Fitting a nanobody to the sheet of a DUF3168 protein

The site on this DUF3168 domain-containing protein posed a problem of covering grease without stranding polar groups. Its strands and loops mixed aromatic and aliphatic side chains with hydrogen-bonding ones, and a binder had to accommodate both. Nothing was tested at the bench; all structures and effects on binding were computed.

The target sequence: MIEAKINDTLKTLCDGRISPLVAEQGTQKPYICYTKVSEVYGDVMSGQSYVTYCFQIDVYAKTLFDAETISKQAYEALKPLKPFNVSNHHDYESDTGLYRATLEFFLLN

The starting nanobody: QVQLVESGGGLAKPGGSLRLSCVATGTSYNPFIMGWYRQAPGKDRELVAEILIDGRENYADSVKGRFTISRDDAKNAVYLQMSDLKSEDTAVYYCNINILTMRRGKVYEYQYWGQGTRVTVSS

Backbone model:
């Protein structure tokens, strides 16, 4: 499962505070949430199928610097999976008082 | 604005070789699929070869063993090495790319075409 690969790749970050989609209430900072946004299936001329996974990695931290630093570490850790068209952005989530650094990327399986 | 510039077409004799090149400009993204299509006079456009961003290659049966596709993502370029050319390879060859992007969790797919480069194989 591609989600298990993402989890295994990131589990050394944030003392293992890596959750699919949302973190549990009370999770200590910083933490990471990962989301498989979609799957796109396709066929090639030879009949071989491929799957494109669209992922989002959110790093939540008390400071922008920590969120961005951890996001960069996540990007470096993900490189062996050969993500393509990687982009990032960040914002501040007023409900939690946390900065969020987001990676968005594609994986071809 | 994304633009595709093809080159390398021309006249060849049967058994000869040509190398087509296509460079994509106007995007910082690497296409997840790059490929070559061809259209002979009076015929529908057909896929010749395609190459995925992970390096997987696919070929039409009519060109297997004779044509080789490759890509250079540093240049956003795709190449078609054509060998053992036959008269039935005569066509206009079009470069095609497919780019996937994601913005705030929404996926966008864009397809772009080159203007075509003519290949003529005749004795």
């Amino acid at each position: 499962m591609i989600e298990a690969k993402i989890n295994d790749t990131l589990k050394t970050l944030c003392d293992g505070r890596i959750s699919p989609l949302v973190a549990e209430q009370g999770t200590q900072k910083p933490y990471i949430c990962y989301t498989k946004v979609s799957e796109v299936y396709g066929d090639v001329m030879s009949g071989q199928s491929y799957v494109t996974y669209c992922f989002q990695i959110d790093v939540y931290a008390k400071t922008l610097f920590d969120a961005e630093t951890i996001s960069k570490q996540a990007y470096e850790a993900l490189k062996p999976l050969k993500p393509f068209n990687v982009s990032n952005h960040h914002d501040y989530e007023s409900d939690t008082g946390l900065y969020r650094a987001t990676l968005e990327f594609f994986l071809l399986n | 604005q994304v633009q595709l510039v093809e080159s390398g077409g021309g006249l060849a004799k049967p058994g000869g070789s040509l190398r087509l090149s296509c460079v994509a400009t106007g995007t910082s993204y690497n296409p997840f699929i790059m490929g070559w299509y061809r259209q002979a006079p009076g015929k529908d456009r057909e896929l010749v070869a395609e190459i995925l961003i992970d390096g997987r290659e696919n070929y039409a049966d009519s060109v297997k063993g004779r044509f080789t596709i490759s890509r250079d993502d540093a240049k956003n370029a795709v190449y078609l090495q054509m060998s053992d050319l036959k008269s039935e390879d005569t066509a206009v060859y079009y470069c095609n790319i497919n780019i996937l992007t994601m913005r705030r969790g929404k996926v966008y797919e864009y397809q772009y075409w080159g203007q075509g480069t003519r290949v003529t194989v005749s004795s």

Numbering is sequential along each chain, not by an antibody scheme. A script chose the swaps, and each step was compared with the template, the best design up to then.

The run began with p.Leu100Phe/p.Arg103Lys in CDR3. Leu100 had rested on the target's Thr52 and Phe106 and made a backbone hydrogen bond to its Asn85, while Arg103 grazed its Glu104. When the pair was modeled, the complex was destabilized. No reliable pose emerged; the ring may have been too bulky, but the swaps could not be separated.

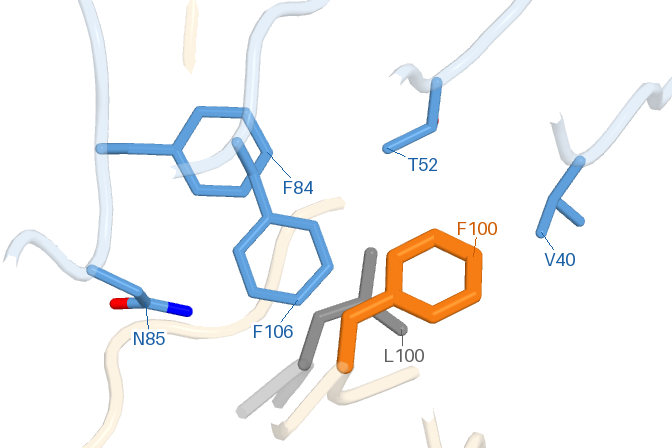
The p.Leu100Phe swap near target Thr52, Asn85 and Phe106, with the old side chain gray, the new orange and the target blue. Each close-up shows one of several predicted models, with close polar atoms joined by dashes; some don't hold up in repeat predictions, and the text doesn't count them.

Next came p.Tyr29Trp/p.Phe32Tyr in CDR1, where Tyr29 had lain against target Asn85, and Phe32 against target Tyr50 and Phe84. The pair helped predicted binding and became the template. Both new rings kept the same partners, so the contacts left the gain unexplained, though larger side chains may have covered them better.

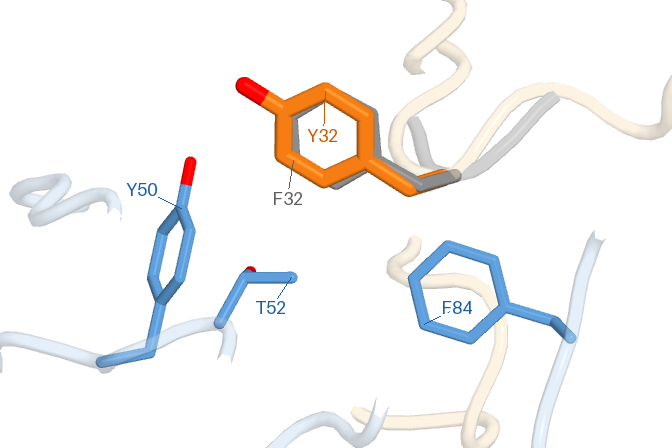
The p.Phe32Tyr swap beside target Tyr50, Thr52 and Phe84.

In p.Arg56Lys/p.Leu100His, Leu100 changed along with CDR2's Arg56, which had hydrogen-bonded to the backbone of target Asn109. The short version was likely worse binding. Lys56 found no lasting partner, and His100 reached target Val40 but lost the Asn85 bond. Either missing bond could have mattered.

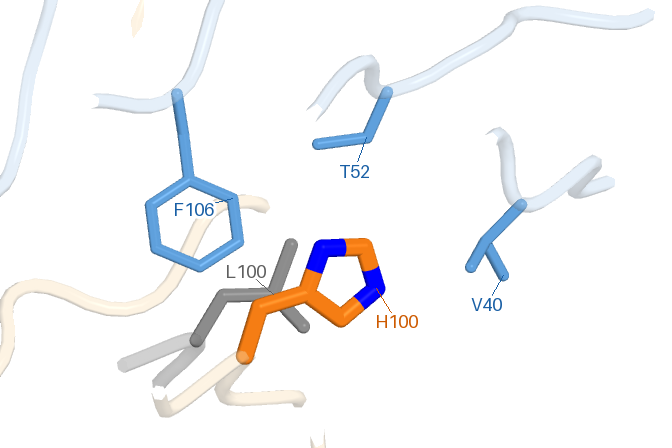
The p.Leu100His swap beside target Val40, Thr52 and Phe106.

With p.Asn30Ile/p.Met102Pro, Asn30 had bonded through its backbone to target Asn85, and Met102 had spread over target Val37, Cys54, Glu104, Phe105 and Phe106. This version was predicted to bind more tightly and became the template. Ile30 kept the bond, while Pro102 retained only Glu104 and Phe106. Elsewhere, Tyr32 gained target Thr52 and Ile53 gained target Leu108. Proline may have stiffened CDR3 usefully, though Ile30 could also have contributed.

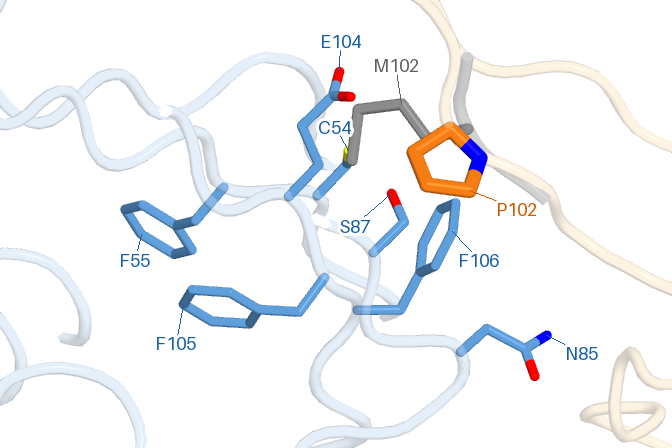
The p.Met102Pro swap near target Cys54, Glu104 and Phe106.

The step p.Ile53Val/p.Arg56Asn shortened Ile53, which sat on target Phe84 and Leu108, and Arg56, by now only brushing the target around Tyr50 and Asn109. The complex was expected to form about as readily, and the template stayed. Val53 kept the same partners and Asn56 just skimmed target Gln48, suggesting that neither longer side chain was essential.

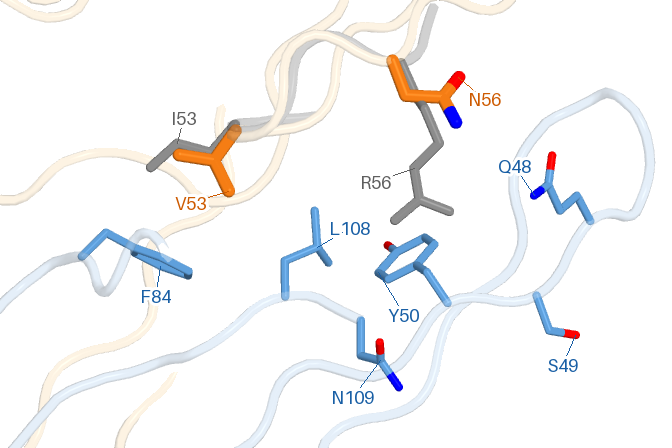
The p.Ile53Val/p.Arg56Asn swaps near target Gln48, Tyr50, Phe84 and Leu108.

Then p.Ile99Ser/p.Leu100Ile altered Ile99, which hardly reached target Asn85, and Leu100 on its Thr52 and Phe106 patch. The substitutions sharply reduced predicted affinity, leaving no dependable pose. Serine may have removed support within the loop, or isoleucine's branch near the backbone may have spoiled the fit.

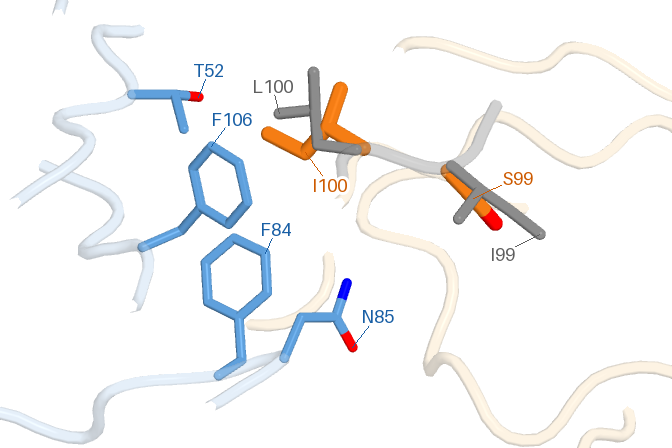
The p.Ile99Ser/p.Leu100Ile swaps near target Thr52, Asn85 and Phe106.

Before p.Trp29Ser/p.Leu52Phe, Trp29 had covered target Asn85, and Leu52 had touched target Tyr50 and Leu108. The modeled complex was strongly destabilized. Ser29 scarcely reached Asn85; Phe52 kept its partners, but the binder's Glu50 and Asn58 came off target Val44. Both a missing ring and a crowded CDR2 were plausible causes.

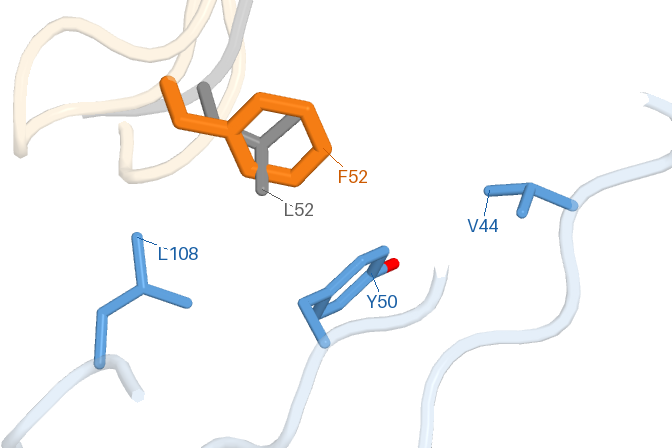
The p.Leu52Phe swap beside target Val44, Tyr50 and Leu108.

The pair p.Trp29Leu/p.Ile99Thr changed residues flanking target Asn85, Trp29 in firm contact and Ile99 barely so. It hurt predicted binding badly, and no trustworthy pose remained. Perhaps leucine could not replace a flat ring, or threonine was too polar for position 99.

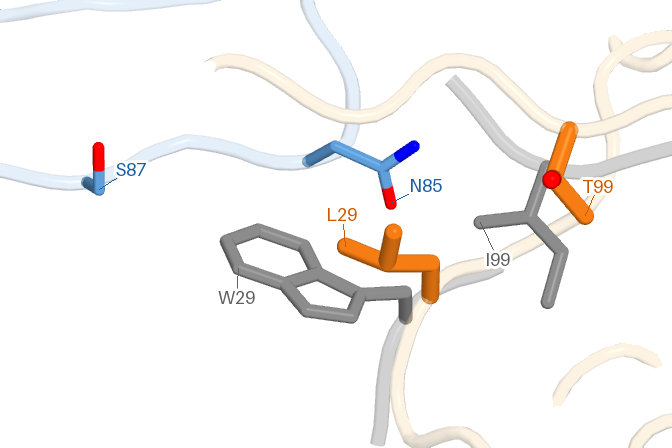
The p.Trp29Leu/p.Ile99Thr swaps near target Asn85 and Ser87.

For p.Glu50Tyr/p.Gly105Ala, Glu50 had leaned on target Val44, and Gly105 had made a backbone bond to target Glu104. The upshot was likely worse binding. Ala105 kept that bond, but the binder's Tyr50 only grazed target Gln48, and Asn58 lost Val44 too. The lost packing, or strain from a methyl group in the CDR3 turn, may have been responsible.

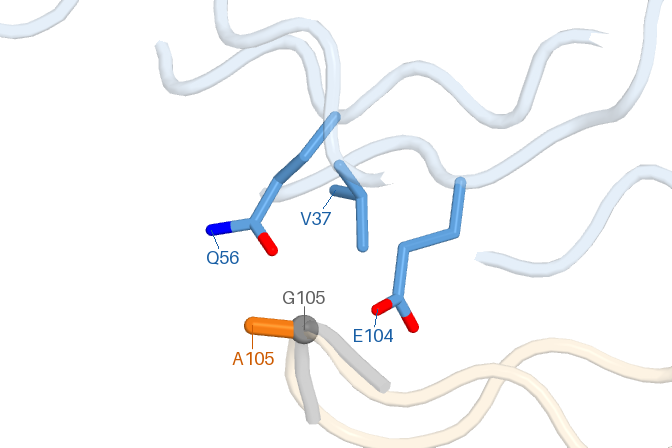
The p.Gly105Ala swap near target Val37, Gln56 and Glu104.

In p.Glu50Asp/p.Ile99Gly, Glu50 on target Val44 and Ile99 at the fringe of target Asn85 were both trimmed. This binder was predicted to hold far more loosely. Asp50 fell short of Val44, Gly99 had no stable contact, and Trp29 came off Asn85. Ile99 may have been propping up the loops around it.

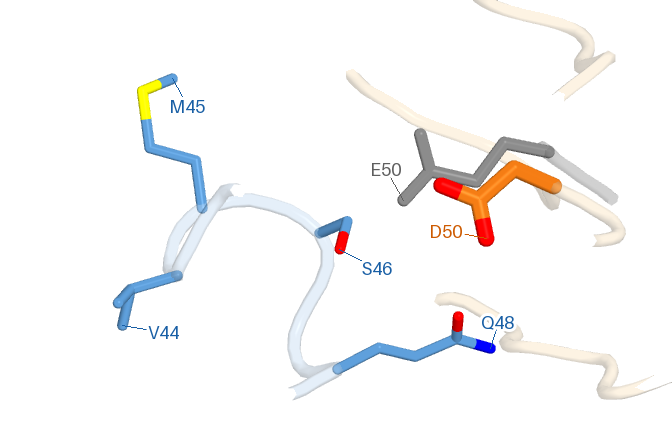
The p.Glu50Asp swap near target Val44, Met45 and Gln48.

With p.Trp29Tyr/p.Leu100Pro, both residues replaced had engaged target Asn85, Trp29 by packing and Leu100 by its backbone. The complex was expected to form much less readily, and no convincing pose was found. Tyrosine had served at position 29 originally, making proline the likelier cause.

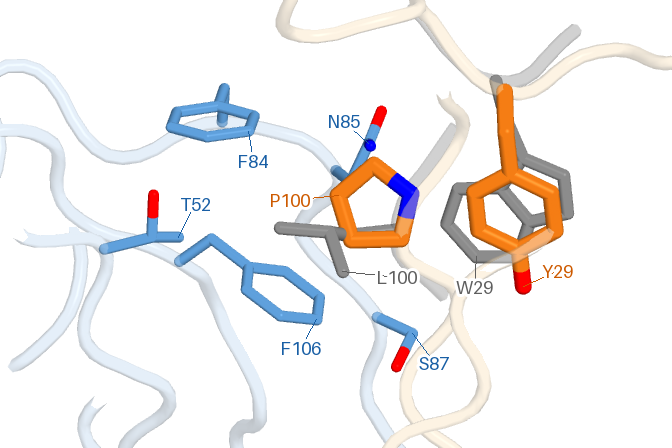
The p.Trp29Tyr/p.Leu100Pro swaps near target Thr52, Asn85 and Phe106.

The step p.Arg56Asn/p.Thr101Val involved marginal contacts, Arg56 around target Tyr50 and Asn109, and Thr101 at target Phe106. The substitutions were roughly neutral for predicted affinity and were not kept. Asn56 and Val101 remained peripheral, probably why their chemistry mattered little.

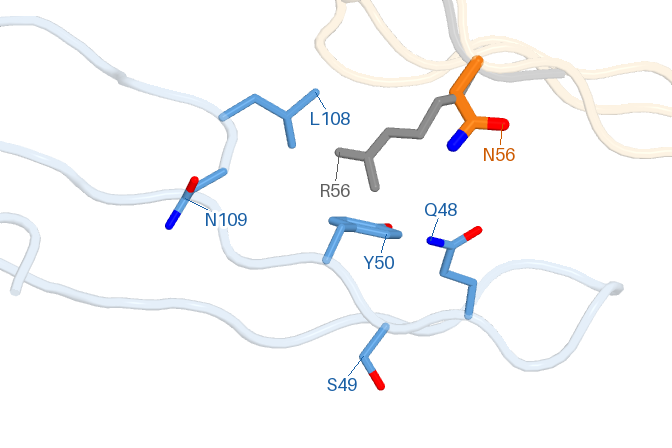
The p.Arg56Asn swap near target Gln48, Tyr50 and Asn109.

Ahead of p.Glu50Tyr/p.Arg104Tyr, Glu50 had touched target Val44, and Arg104 had bonded through its backbone to target Glu104. The modeled complex was essentially unaffected, so the template stood. The binder's Tyr50 now lay on target Val44 and Met45, while Tyr104 kept the bond and met target His89. Tyrosine thus seemed tolerable at position 50, shifting suspicion for the earlier loss toward Ala105, unless Tyr104 was compensating.

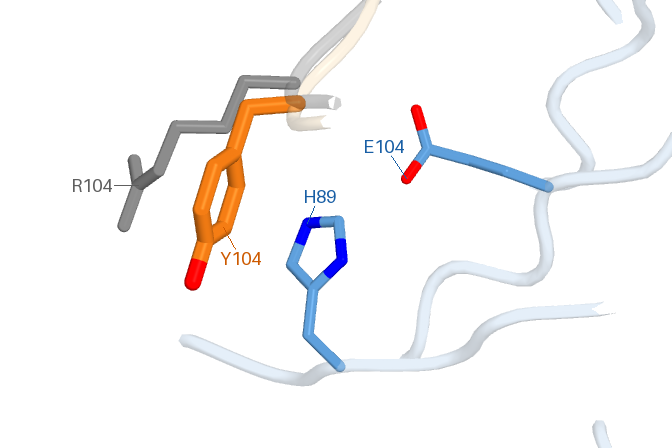
The p.Arg104Tyr swap beside target His89 and Glu104.

Then came p.Pro102Leu/p.Lys106Arg. Pro102 had sat on target Glu104 and Phe106, and Lys106 had skimmed target Val37. The pair greatly hurt predicted binding. Leu102 added target Cys54 and Arg106 held nothing steadily, while the bonds from Leu100 to target Asn85 and Asn58 to target Ser46 disappeared. A loop without its proline may have settled differently.

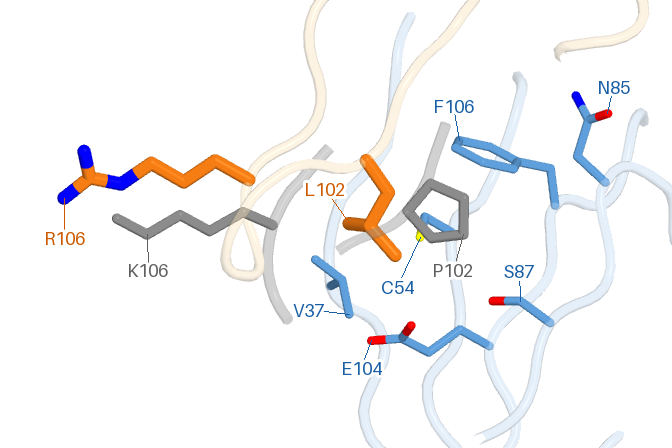
The p.Pro102Leu/p.Lys106Arg swaps near target Val37, Cys54, Glu104 and Phe106.

In p.Trp29Thr/p.Asp54Ile, Trp29 had lain on target Asn85 and Asp54 on target Leu108. In short, binding was likely far worse, with no credible pose. Threonine offered little of a ring's surface, although losing aspartate could also have upset the CDR2 turn.

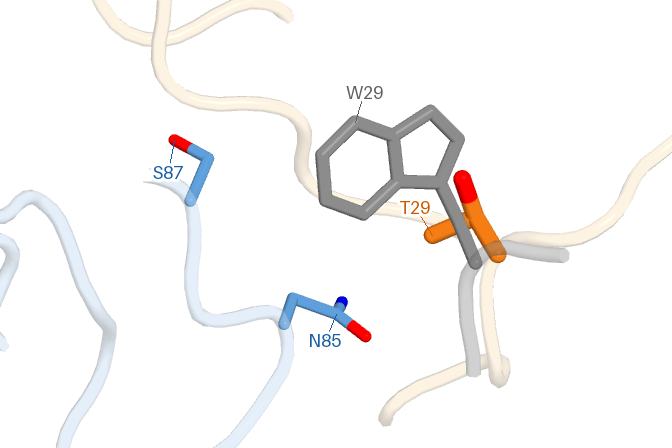
The p.Trp29Thr swap near target Asn85 and Ser87.

The swaps p.Tyr32Trp/p.Leu52Tyr enlarged Tyr32, on target Tyr50, Thr52 and Phe84, and Leu52, on target Tyr50 and Leu108. The binder was predicted to hold more loosely. Trp32 left Tyr50 and spread toward target Val40, Tyr41 and Gly42, and Tyr52 bonded to the backbone of target Asp43. Yet Glu50 and Asn58 lost target Val44, as they had with Phe52, suggesting that a ring there displaced its neighbors.

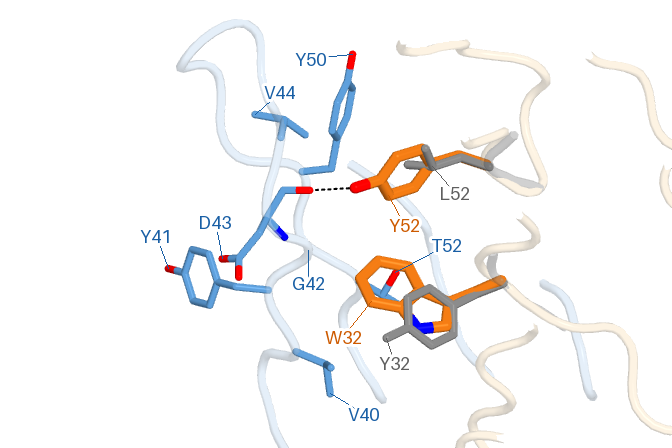
The p.Tyr32Trp/p.Leu52Tyr swaps near target Val40, Asp43, Val44 and Tyr50.

For p.Asn58Ser/p.Arg103Ser, Asn58 had touched target Val44 and hydrogen-bonded to target Ser46, while Arg103 grazed target Glu104. The complex was expected to form more readily, and this became the template. Ser58 kept Val44 and bonded to the backbone of target Met45; Glu50 gained Met45 and Leu52 gained Val44. Ser103 stayed marginal. The smaller residue at 58 may have let CDR2 sit closer, though neither swap was tried alone.

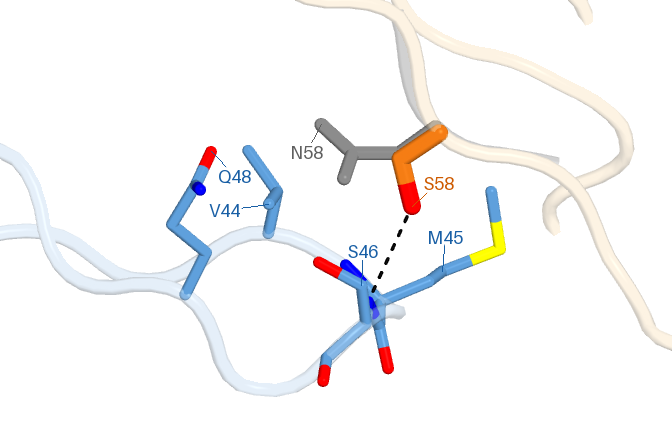
The p.Asn58Ser swap beside target Val44, Met45 and Ser46.

With p.Leu100Pro/p.Pro102Asn, Leu100 had held target Thr52, Asn85 and Phe106, and Pro102 target Glu104 and Phe106. The substitutions steeply reduced predicted affinity. Pro100 traded Thr52 for target Phe84, Asn102 traded Glu104 for target Cys54, and Arg104 and Gly105 lost their backbone bonds to Glu104. Moving the proline probably reshaped the loop.

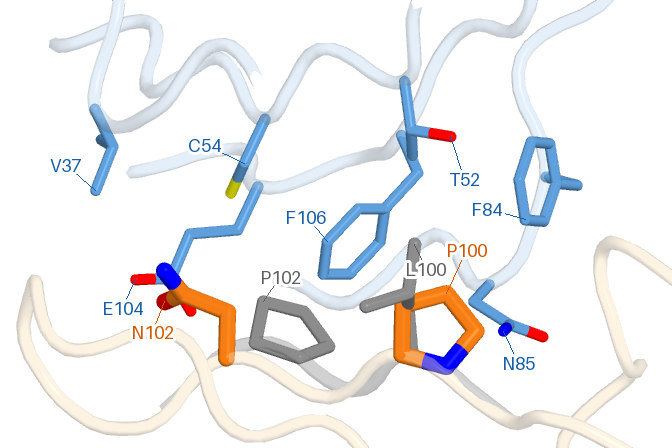
The p.Leu100Pro/p.Pro102Asn swaps near target Thr52, Cys54, Glu104 and Phe106.

The best design carried p.Tyr29Trp/p.Asn30Ile/p.Phe32Tyr/p.Asn58Ser/p.Met102Pro/p.Arg103Ser. It was predicted to bind far better than the start, with a confidently modeled interface.

Its sequence: QVQLVESGGGLAKPGGSLRLSCVATGTSWIPYIMGWYRQAPGKDRELVAEILIDGRESYADSVKGRFTISRDDAKNAVYLQMSDLKSEDTAVYYCNINILTPSRGKVYEYQYWGQGTRVTVSS

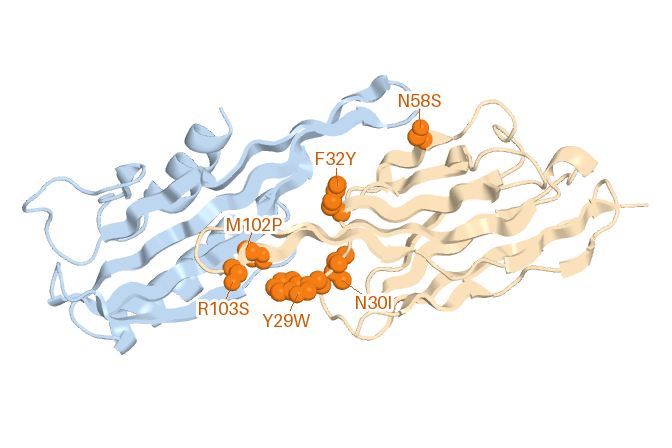
The whole final complex, with the target pale blue, the binder pale orange and side chains differing from the start as orange spheres.

The predictions favored an aromatic at binder position 29 against target Asn85, and tyrosine at 32 over target Tyr50, Thr52 and Phe84. In CDR2 they favored leucine at 52, a branched aliphatic at 53 on target Phe84 and Leu108, and serine at 58, with Glu50, against target Val44 and Met45. In CDR3 they favored Ile99, then Leu100, Pro102 and Val107 around target Phe106. Backbone bonds completed the fit, from binder positions 30 and 100 to target Asn85, and from 104 and Gly105 to target Glu104. Positions 56, 101 and 104 appeared to accept other side chains.

The predictions argued against non-aromatic residues at 29, small or polar ones at 99, rings at 52, and replacing Leu100 or Pro102. Because the swaps came in pairs, these preferences remained inferences, but added contacts did not appear to make up for lost backbone bonds or lost packing on target Val44.